# A nanobody against a bacterial EthD domain-containing protein

A phenylalanine on one of the target's helices was the most distinctive residue of this site, with several of the starting nanobody's side chains gathered around it. The target was a bacterial EthD domain-containing protein. All structures and binding outcomes here are computer predictions, not measurements.

Target sequence: MPRFRSFVIACALLATLPATSLAQAPAASTAAAPFVVEYYYKTRWGAFDEFKALFRKNHYPVLMKEQALGRILKVTVDYPVYHGTEDGRWDMRVTITFKDAATAFAPFDNSAILKELYPDKALFDKEEQRRFELLQAHWDLPVKAENLATWK

Starting nanobody sequence: QVQLVESGGGLVQAGGSLRLSCTASGYTFSLYNHAWYRQAPGKERELVAAITKNGAIYYADSVKGRFTISRDNTKNTVSLQMDSLKPEDTAVYYCNAYTDPRYSLRFETFWGQGTQVTVSS

The two are predicted to dock like this:
């Protein structure tokens, strides 16, 4: 009868120690992790098409300038396929992936970008005021994604 | 006239604590985001912590777990509790108020004069 227990004892206690699973070894990255924010827009009744048009005209090009500067890595837009209850309604969600949290939280003076893109400042200001007036509510939610492959 | 006045800086030994306070006037405090920056000699000014008007909080990795930012809209103050201080935390600390032009019609920013924090070994 082989002494099977002797082989298992040496391996089982040493190999199963979860010390490395408790050490969140820092990702020795040369760059901070991207920072993702979901921006929710709830428009007033009948206002969504006008809101979307103003967003495309007066805000989206600014986001593209920020992307060209490397401040923003990705911009996506989602719409609900079906409406929810009025309390839970949102009409457009813009998801922005910033380079890092510092970029997302830091003040950013976009006045040079606005001057380049919108030389008619009075029109831009009027249309941006209108875009905000079309909203019933607006809120933002920073989110953190988890790679589920790590759930072995 | 807008004023941001920092207080609570000084000299402290490594491992010690300081609480910075910034008292604001001349604008509607609750409508602004607030931040603490620091600048060490020969270095660029860096964002240390931020708290938005809606209460979202950011910390730089170098201070996370040691520093705590808070705001009091009734006293028009933003504070930075600094614990477990290290010599590399030595800098001038600046209070900042700012708007996000994605939420407001215009970008605005206001700065305090700064307060010296010195951490000796």

Numbering runs sequentially along each chain, without an antibody numbering scheme. The phenylalanine was target Phe105, against which the binder's second variable loop (CDR2) laid Ala50, Thr52, Ala56 and Tyr58. Binder framework residues Tyr37 and Leu47 touched target Pro107 and Ala106, respectively. The third variable loop (CDR3) met the same stretch and also reached target Glu128, His138 and Asp140.

Each step made one replacement in the baseline, meaning the best design up to that point.

## Step 1: P101N

With P101N, the predicted interface was worse than that of the baseline. Binder Pro101, in CDR3, had rested against target Asn110, whereas the asparagine variant could not be placed on the target with confidence. Proline restricts the backbone, so its removal may have loosened the loop. Pro101 stayed.

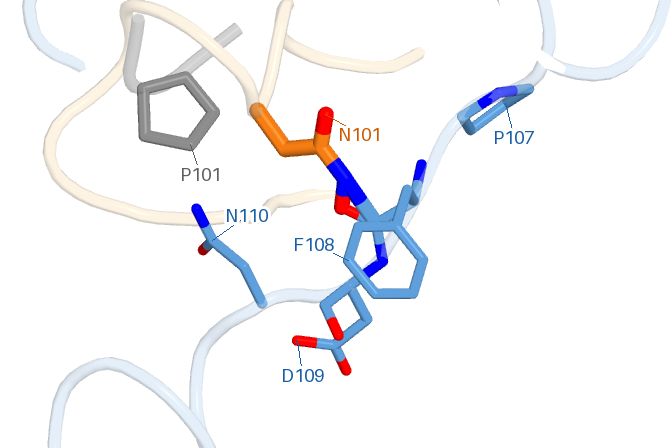
P101N near target Pro107, Phe108, Asp109 and Asn110, with the old side chain in gray, the new one in orange and target residues in blue. Dashes in these pictures mark polar contacts in a single prediction; a bond that most other predictions lack is treated as absent in the text.

## Step 2: Y98T

The Y98T variant was predicted to bind less well. Binder Tyr98, in CDR3, had hydrogen-bonded to the backbone of target Phe105 while lying against target Pro107. With threonine, no reliable binding arrangement emerged. Threonine also has a hydroxyl, but probably holds it too close to its own backbone to span the same gap. Tyrosine was retained.

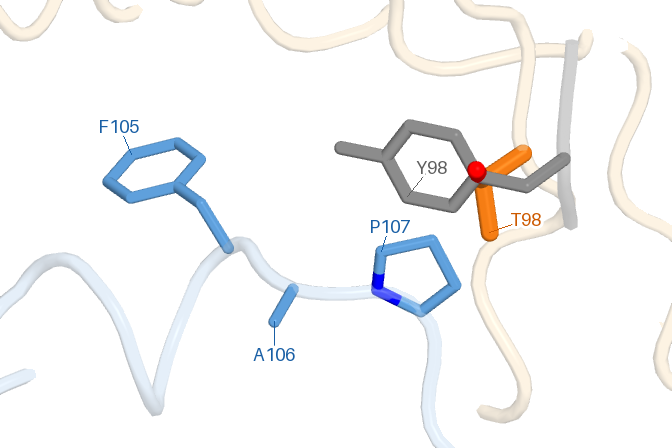
Y98T beside target Phe105, Ala106 and Pro107.

## Step 3: L105P

Where L105P was made, predicted affinity climbed. Leu105 in the binder's CDR3 had touched target Glu128, and proline touched both Glu128 and Phe132 on that helix. Elsewhere, binder Asn54 gained a hydrogen bond to target Asp140, while binder Arg102 formed a salt bridge with target Glu66 and a backbone hydrogen bond to target His138.

A proline ring sits well against an aromatic ring, and the more distant changes suggested that it also settled the loop into a better-fitting shape. L105P entered the baseline.

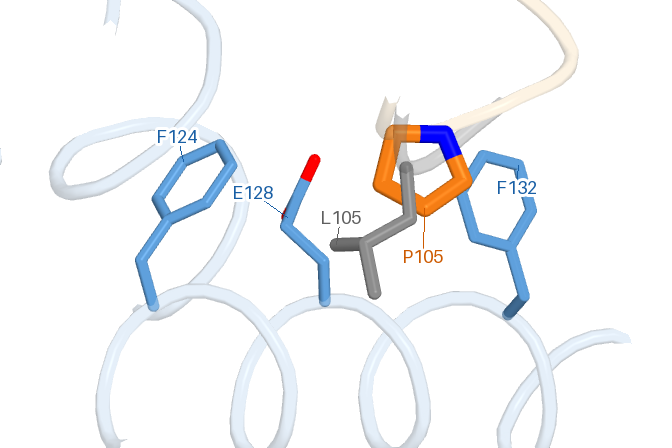
L105P near target Phe124, Glu128 and Phe132, with the old binder laid onto the new pose.

## Step 4: R102H

R102H gave a better predicted interface than the baseline. Besides its bonds to target Glu66 and His138, the CDR3 arginine had lain against target Tyr39 and Phe98. Histidine kept those aromatic neighbours, added contact with target Ile96, and touched and hydrogen-bonded to Glu66. The salt bridge and the His138 bond were gone. A compact polar ring may have suited this partly hydrophobic patch better than a long, charged chain.

The surrounding contacts shifted too. Binder Lys53 gained a salt bridge with target Asp140, binder Asn54 bonded to that aspartate's backbone, and binder Asp100 bonded to target Tyr39. Binder Tyr103 lost its hydrogen bonds to Asp140, and binder Pro105 left target Glu128. R102H was carried forward.

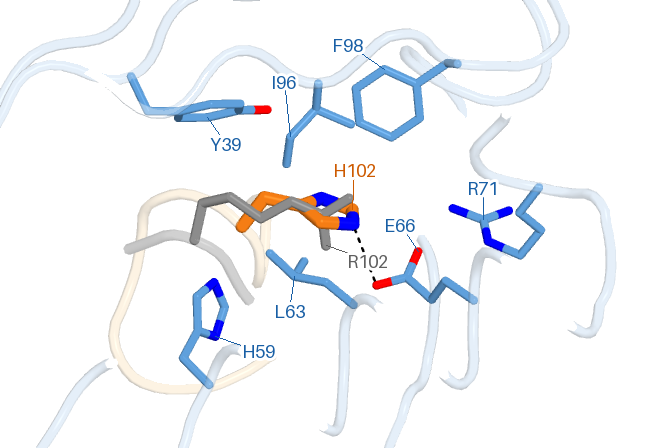
R102H among target Tyr39, His59, Leu63, Glu66, Arg71, Ile96 and Phe98.

## Step 5: P105V

The P105V variant was expected to bind more weakly. Binder Pro105 had been touching only target Phe132, whereas valine reached Glu128 as well, but binder Asn54 lost its bond to the backbone of target Asp140. Both leucine and valine had now fared worse than proline, suggesting that backbone constraint mattered more here than extra contact. Proline remained.

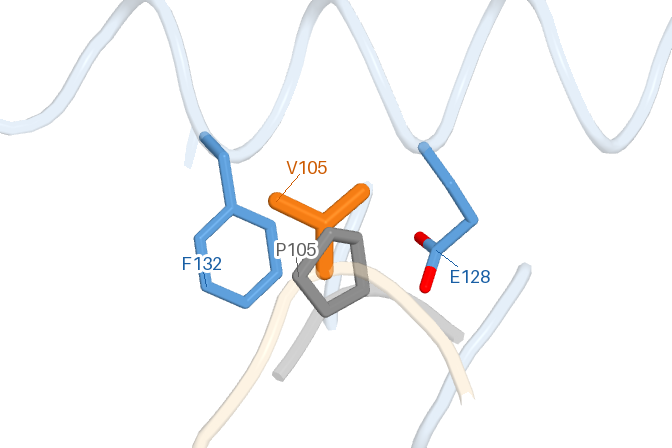
P105V next to target Glu128 and Phe132.

## Step 6: F107K

With F107K, predicted affinity fell sharply. Binder Phe107, in CDR3, had covered target Pro107, Phe108 and Asp109, and the lysine variant yielded no trustworthy model of the complex. Although lysine might seem a natural partner for the aspartate, it lacks the broad nonpolar face that probably suited the proline and phenylalanine. The replacement was dropped.

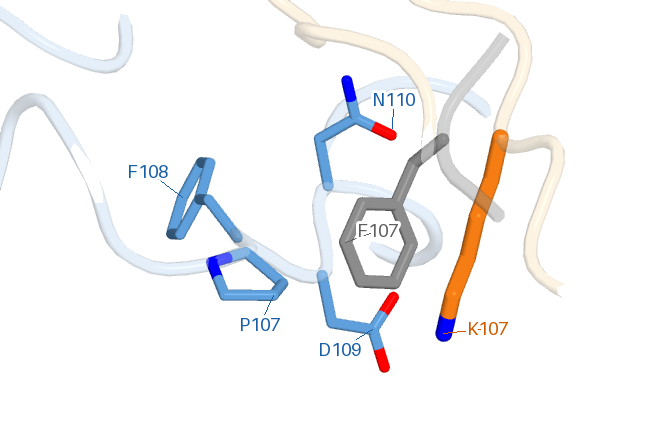
F107K by target Pro107, Phe108, Asp109 and Asn110.

## Step 7: Y103F

The predicted interface for Y103F was about as good as the baseline's. Binder Tyr103, in CDR3, had lain along target Tyr39, His138, Trp139 and Asp140. Phenylalanine kept those contacts and a hydrogen bond from its own backbone to His138, but lost a bond to the His138 backbone. Binder Ala50 also left target Phe105. The hydroxyl apparently contributed little, and the baseline kept its tyrosine.

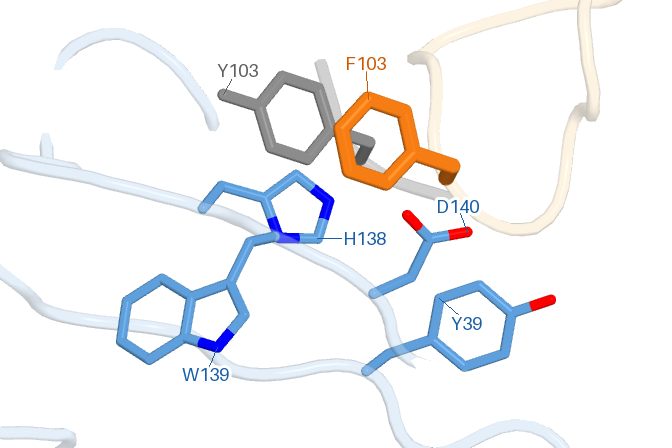
Y103F alongside target Tyr39, His138, Trp139 and Asp140.

## Step 8: Y98V

The Y98V variant was predicted to bind far worse. Valine offered neither the hydroxyl that binder Tyr98 had directed at the target Phe105 backbone nor the ring it had laid on target Pro107. As with threonine, the binder's position was uncertain, suggesting that short, branched side chains could not do this job. Tyr98 stayed.

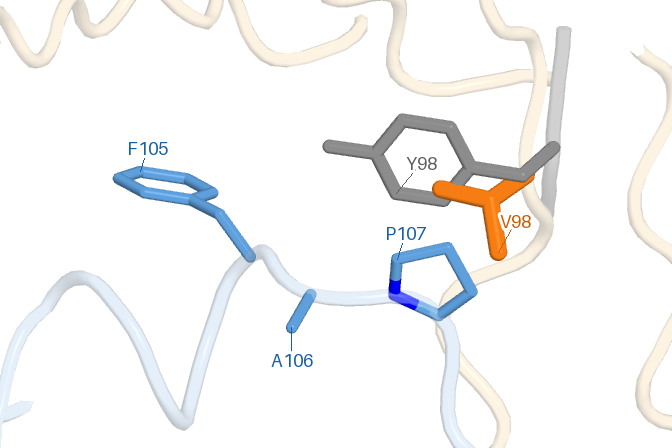
Y98V near target Phe105, Ala106 and Pro107.

## Step 9: Y58W

Where Y58W was made, predicted affinity rose steeply. Binder Tyr58, in CDR2, had rested on target Ala101, Ala102 and Phe105, and tryptophan touched exactly the same residues, so new partners did not explain the gain. Alanines leave a low, nonpolar surface on a helix, which the larger double ring may have covered more fully. Y58W joined the baseline.

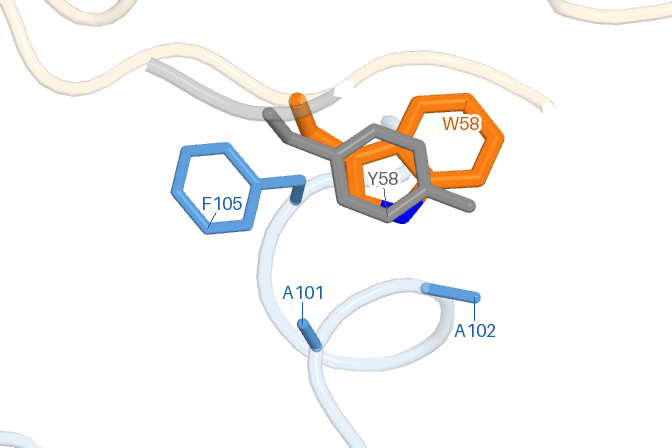
Y58W against target Ala101, Ala102 and Phe105.

## Step 10: Y98F

Y98F left the predicted interface far worse than that of the baseline. Phenylalanine still touched target Pro107 and also lay against target Phe105, but could not make the tyrosine's hydrogen bond to the Phe105 backbone. Binder Pro101 lost contact with target Asn110 as well.

This replacement removed only the hydroxyl. Together with the threonine and valine results, it implied that the position needed a hydrogen-bonding group held at the reach of an aromatic ring. Tyrosine was kept.

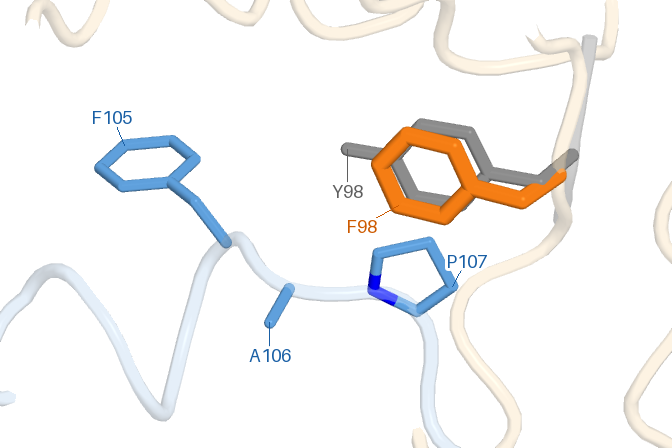
Y98F with target Phe105, Ala106 and Pro107.

## Step 11: Y103N

The Y103N variant was predicted to bind better. Asparagine gave up the tyrosine's packing along target Tyr39, His138, Trp139 and Asp140, and its bonds to His138, in exchange for a hydrogen bond to Asp140. Binder Pro105 regained target Glu128. Meanwhile, binder Lys53 lost its salt bridge and Asn54 its hydrogen bond to Asp140, and binder Asp100 lost its bond to target Tyr39.

So many losses made the gain hard to explain from contacts alone. Perhaps a small amide paired with the aspartate while letting the loop sit more comfortably than either aromatic ring had. Y103N was adopted.

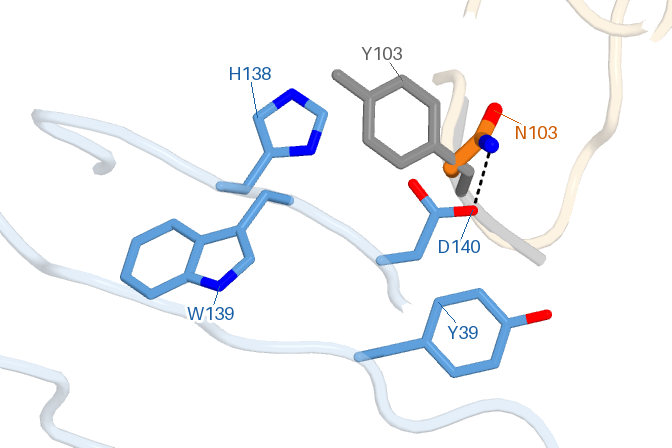
Y103N near target Tyr39, His138, Trp139 and Asp140.

## Step 12: T52G

With T52G, predicted affinity slipped. Binder Thr52, in CDR2, had pressed against target Phe105, while glycine made no consistent contact with the target. Removing the side chain probably left part of that ring uncovered and may have made the loop more flexible. Threonine was retained.

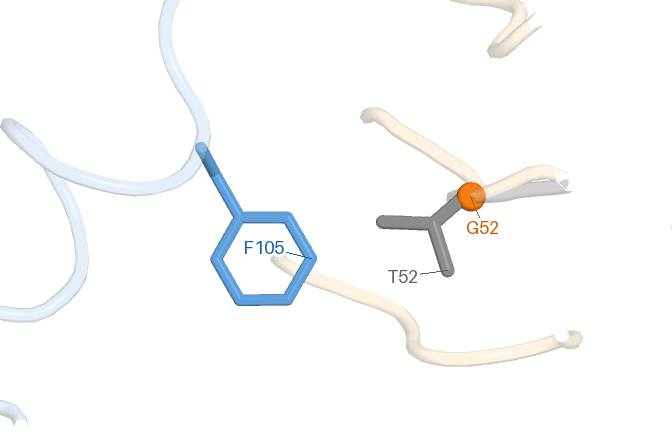
T52G beside target Phe105.

## Step 13: P101R

The interface computed for P101R was poorer than the baseline's. Arginine exchanged the proline's contact with target Asn110 for one with Leu114 and formed a salt bridge to target Glu128, but it also came close to the positively charged target Arg131. Binder Asn54 regained a bond to target Asp140, and binder His102 gained packing on target Ile96 while losing it on Glu66.

Charge repulsion may have offset the salt bridge. Since neutral asparagine had also fared worse, loss of proline's rigidity was a plausible shared cause. Pro101 remained.

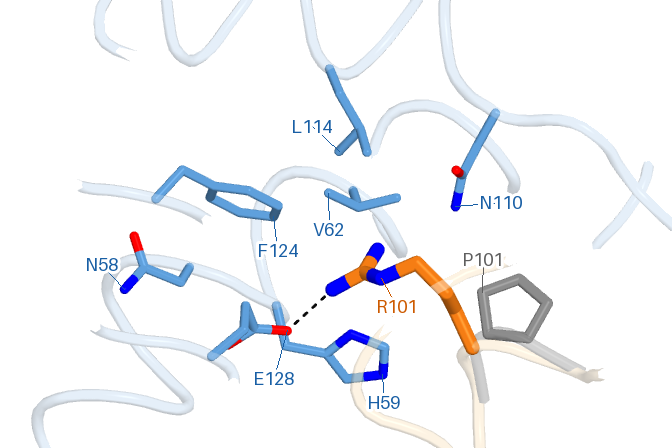
P101R among target Asn58, His59, Val62, Asn110, Leu114, Phe124 and Glu128.

## Step 14: W58F

The W58F variant was expected to bind much more weakly. Phenylalanine kept the tryptophan's contacts with target Ala102 and Phe105 but no longer reached Ala101. With both single-ring residues faring far worse than tryptophan, breadth of coverage seemed to matter at this CDR2 position. Trp58 stayed.

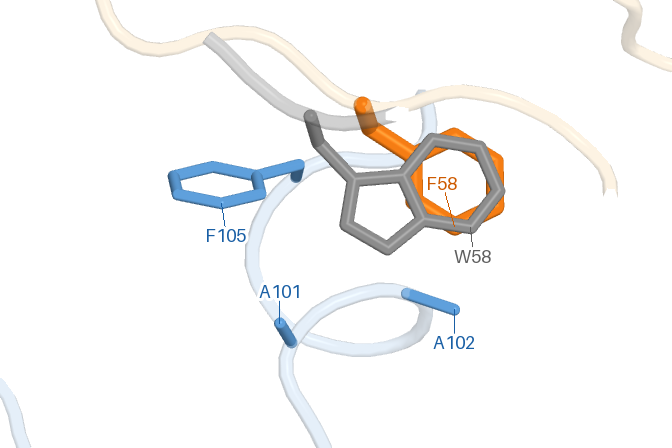
W58F against target Ala101, Ala102 and Phe105.

## Step 15: F107H

Where F107H was made, predicted affinity dropped a long way. Histidine left the phenylalanine's place on target Pro107, Phe108 and Asp109, instead hydrogen-bonding to target Asn110 and touching Leu114. Binder Pro101 lost contact with Asn110, and binder His102 lost its packing on target Glu66. Like lysine, this more polar residue seemed a poor substitute for a hydrophobic ring, and it was not kept.

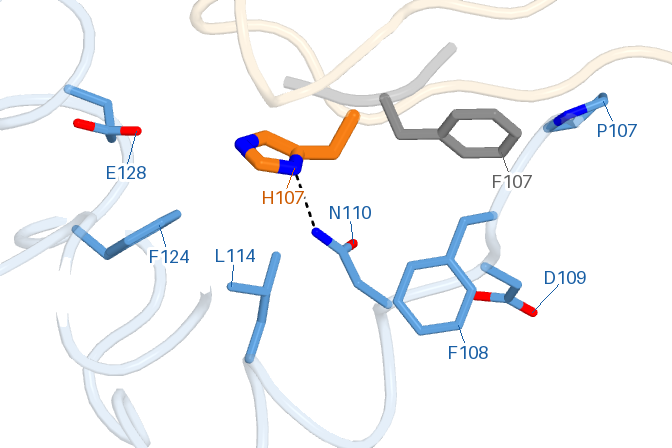
F107H near target Pro107, Phe108, Asp109, Asn110, Leu114, Phe124 and Glu128.

## The final design

The best design overall carried Y58W/R102H/Y103N/L105P. It was predicted to bind far better than the starting nanobody, and its interface was modelled with confidence.

Final nanobody sequence: QVQLVESGGGLVQAGGSLRLSCTASGYTFSLYNHAWYRQAPGKERELVAAITKNGAIWYADSVKGRFTISRDNTKNTVSLQMDSLKPEDTAVYYCNAYTDPHNSPRFETFWGQGTQVTVSS

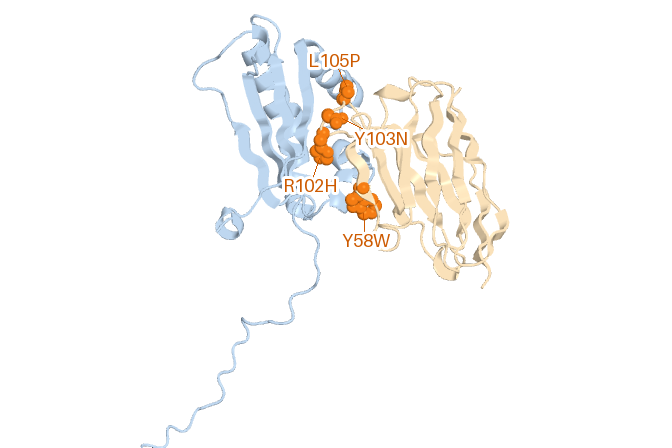
The whole final complex, with the target in pale blue, the binder in pale orange and side chains that differ from the start as orange spheres.

## What this target wants from a binder

The predictions favored close coverage of the target stretch from Ala101 to Asp109. That meant a broad tryptophan at binder position 58 over the helix, a tyrosine at 98 whose hydroxyl reached the target Phe105 backbone, and a hydrophobic phenylalanine at 107 against the following loop. Binder Thr52 helped cover target Phe105. Binder Tyr37, Leu47 and Ala56 also touched this stretch, but were never varied.

Further along the binder's CDR3, the predictions favored prolines at 101 and 105, a compact histidine at 102 between target Glu66 and its aromatic neighbours, and a small polar asparagine at 103 facing target Asp140.

They argued against a smaller ring at binder position 58, glycine at 52, shortening Tyr98 or removing its hydroxyl, polar or charged residues at 107, and giving up either proline. An added salt bridge or a longer set of contacts did not by itself bring better predicted binding.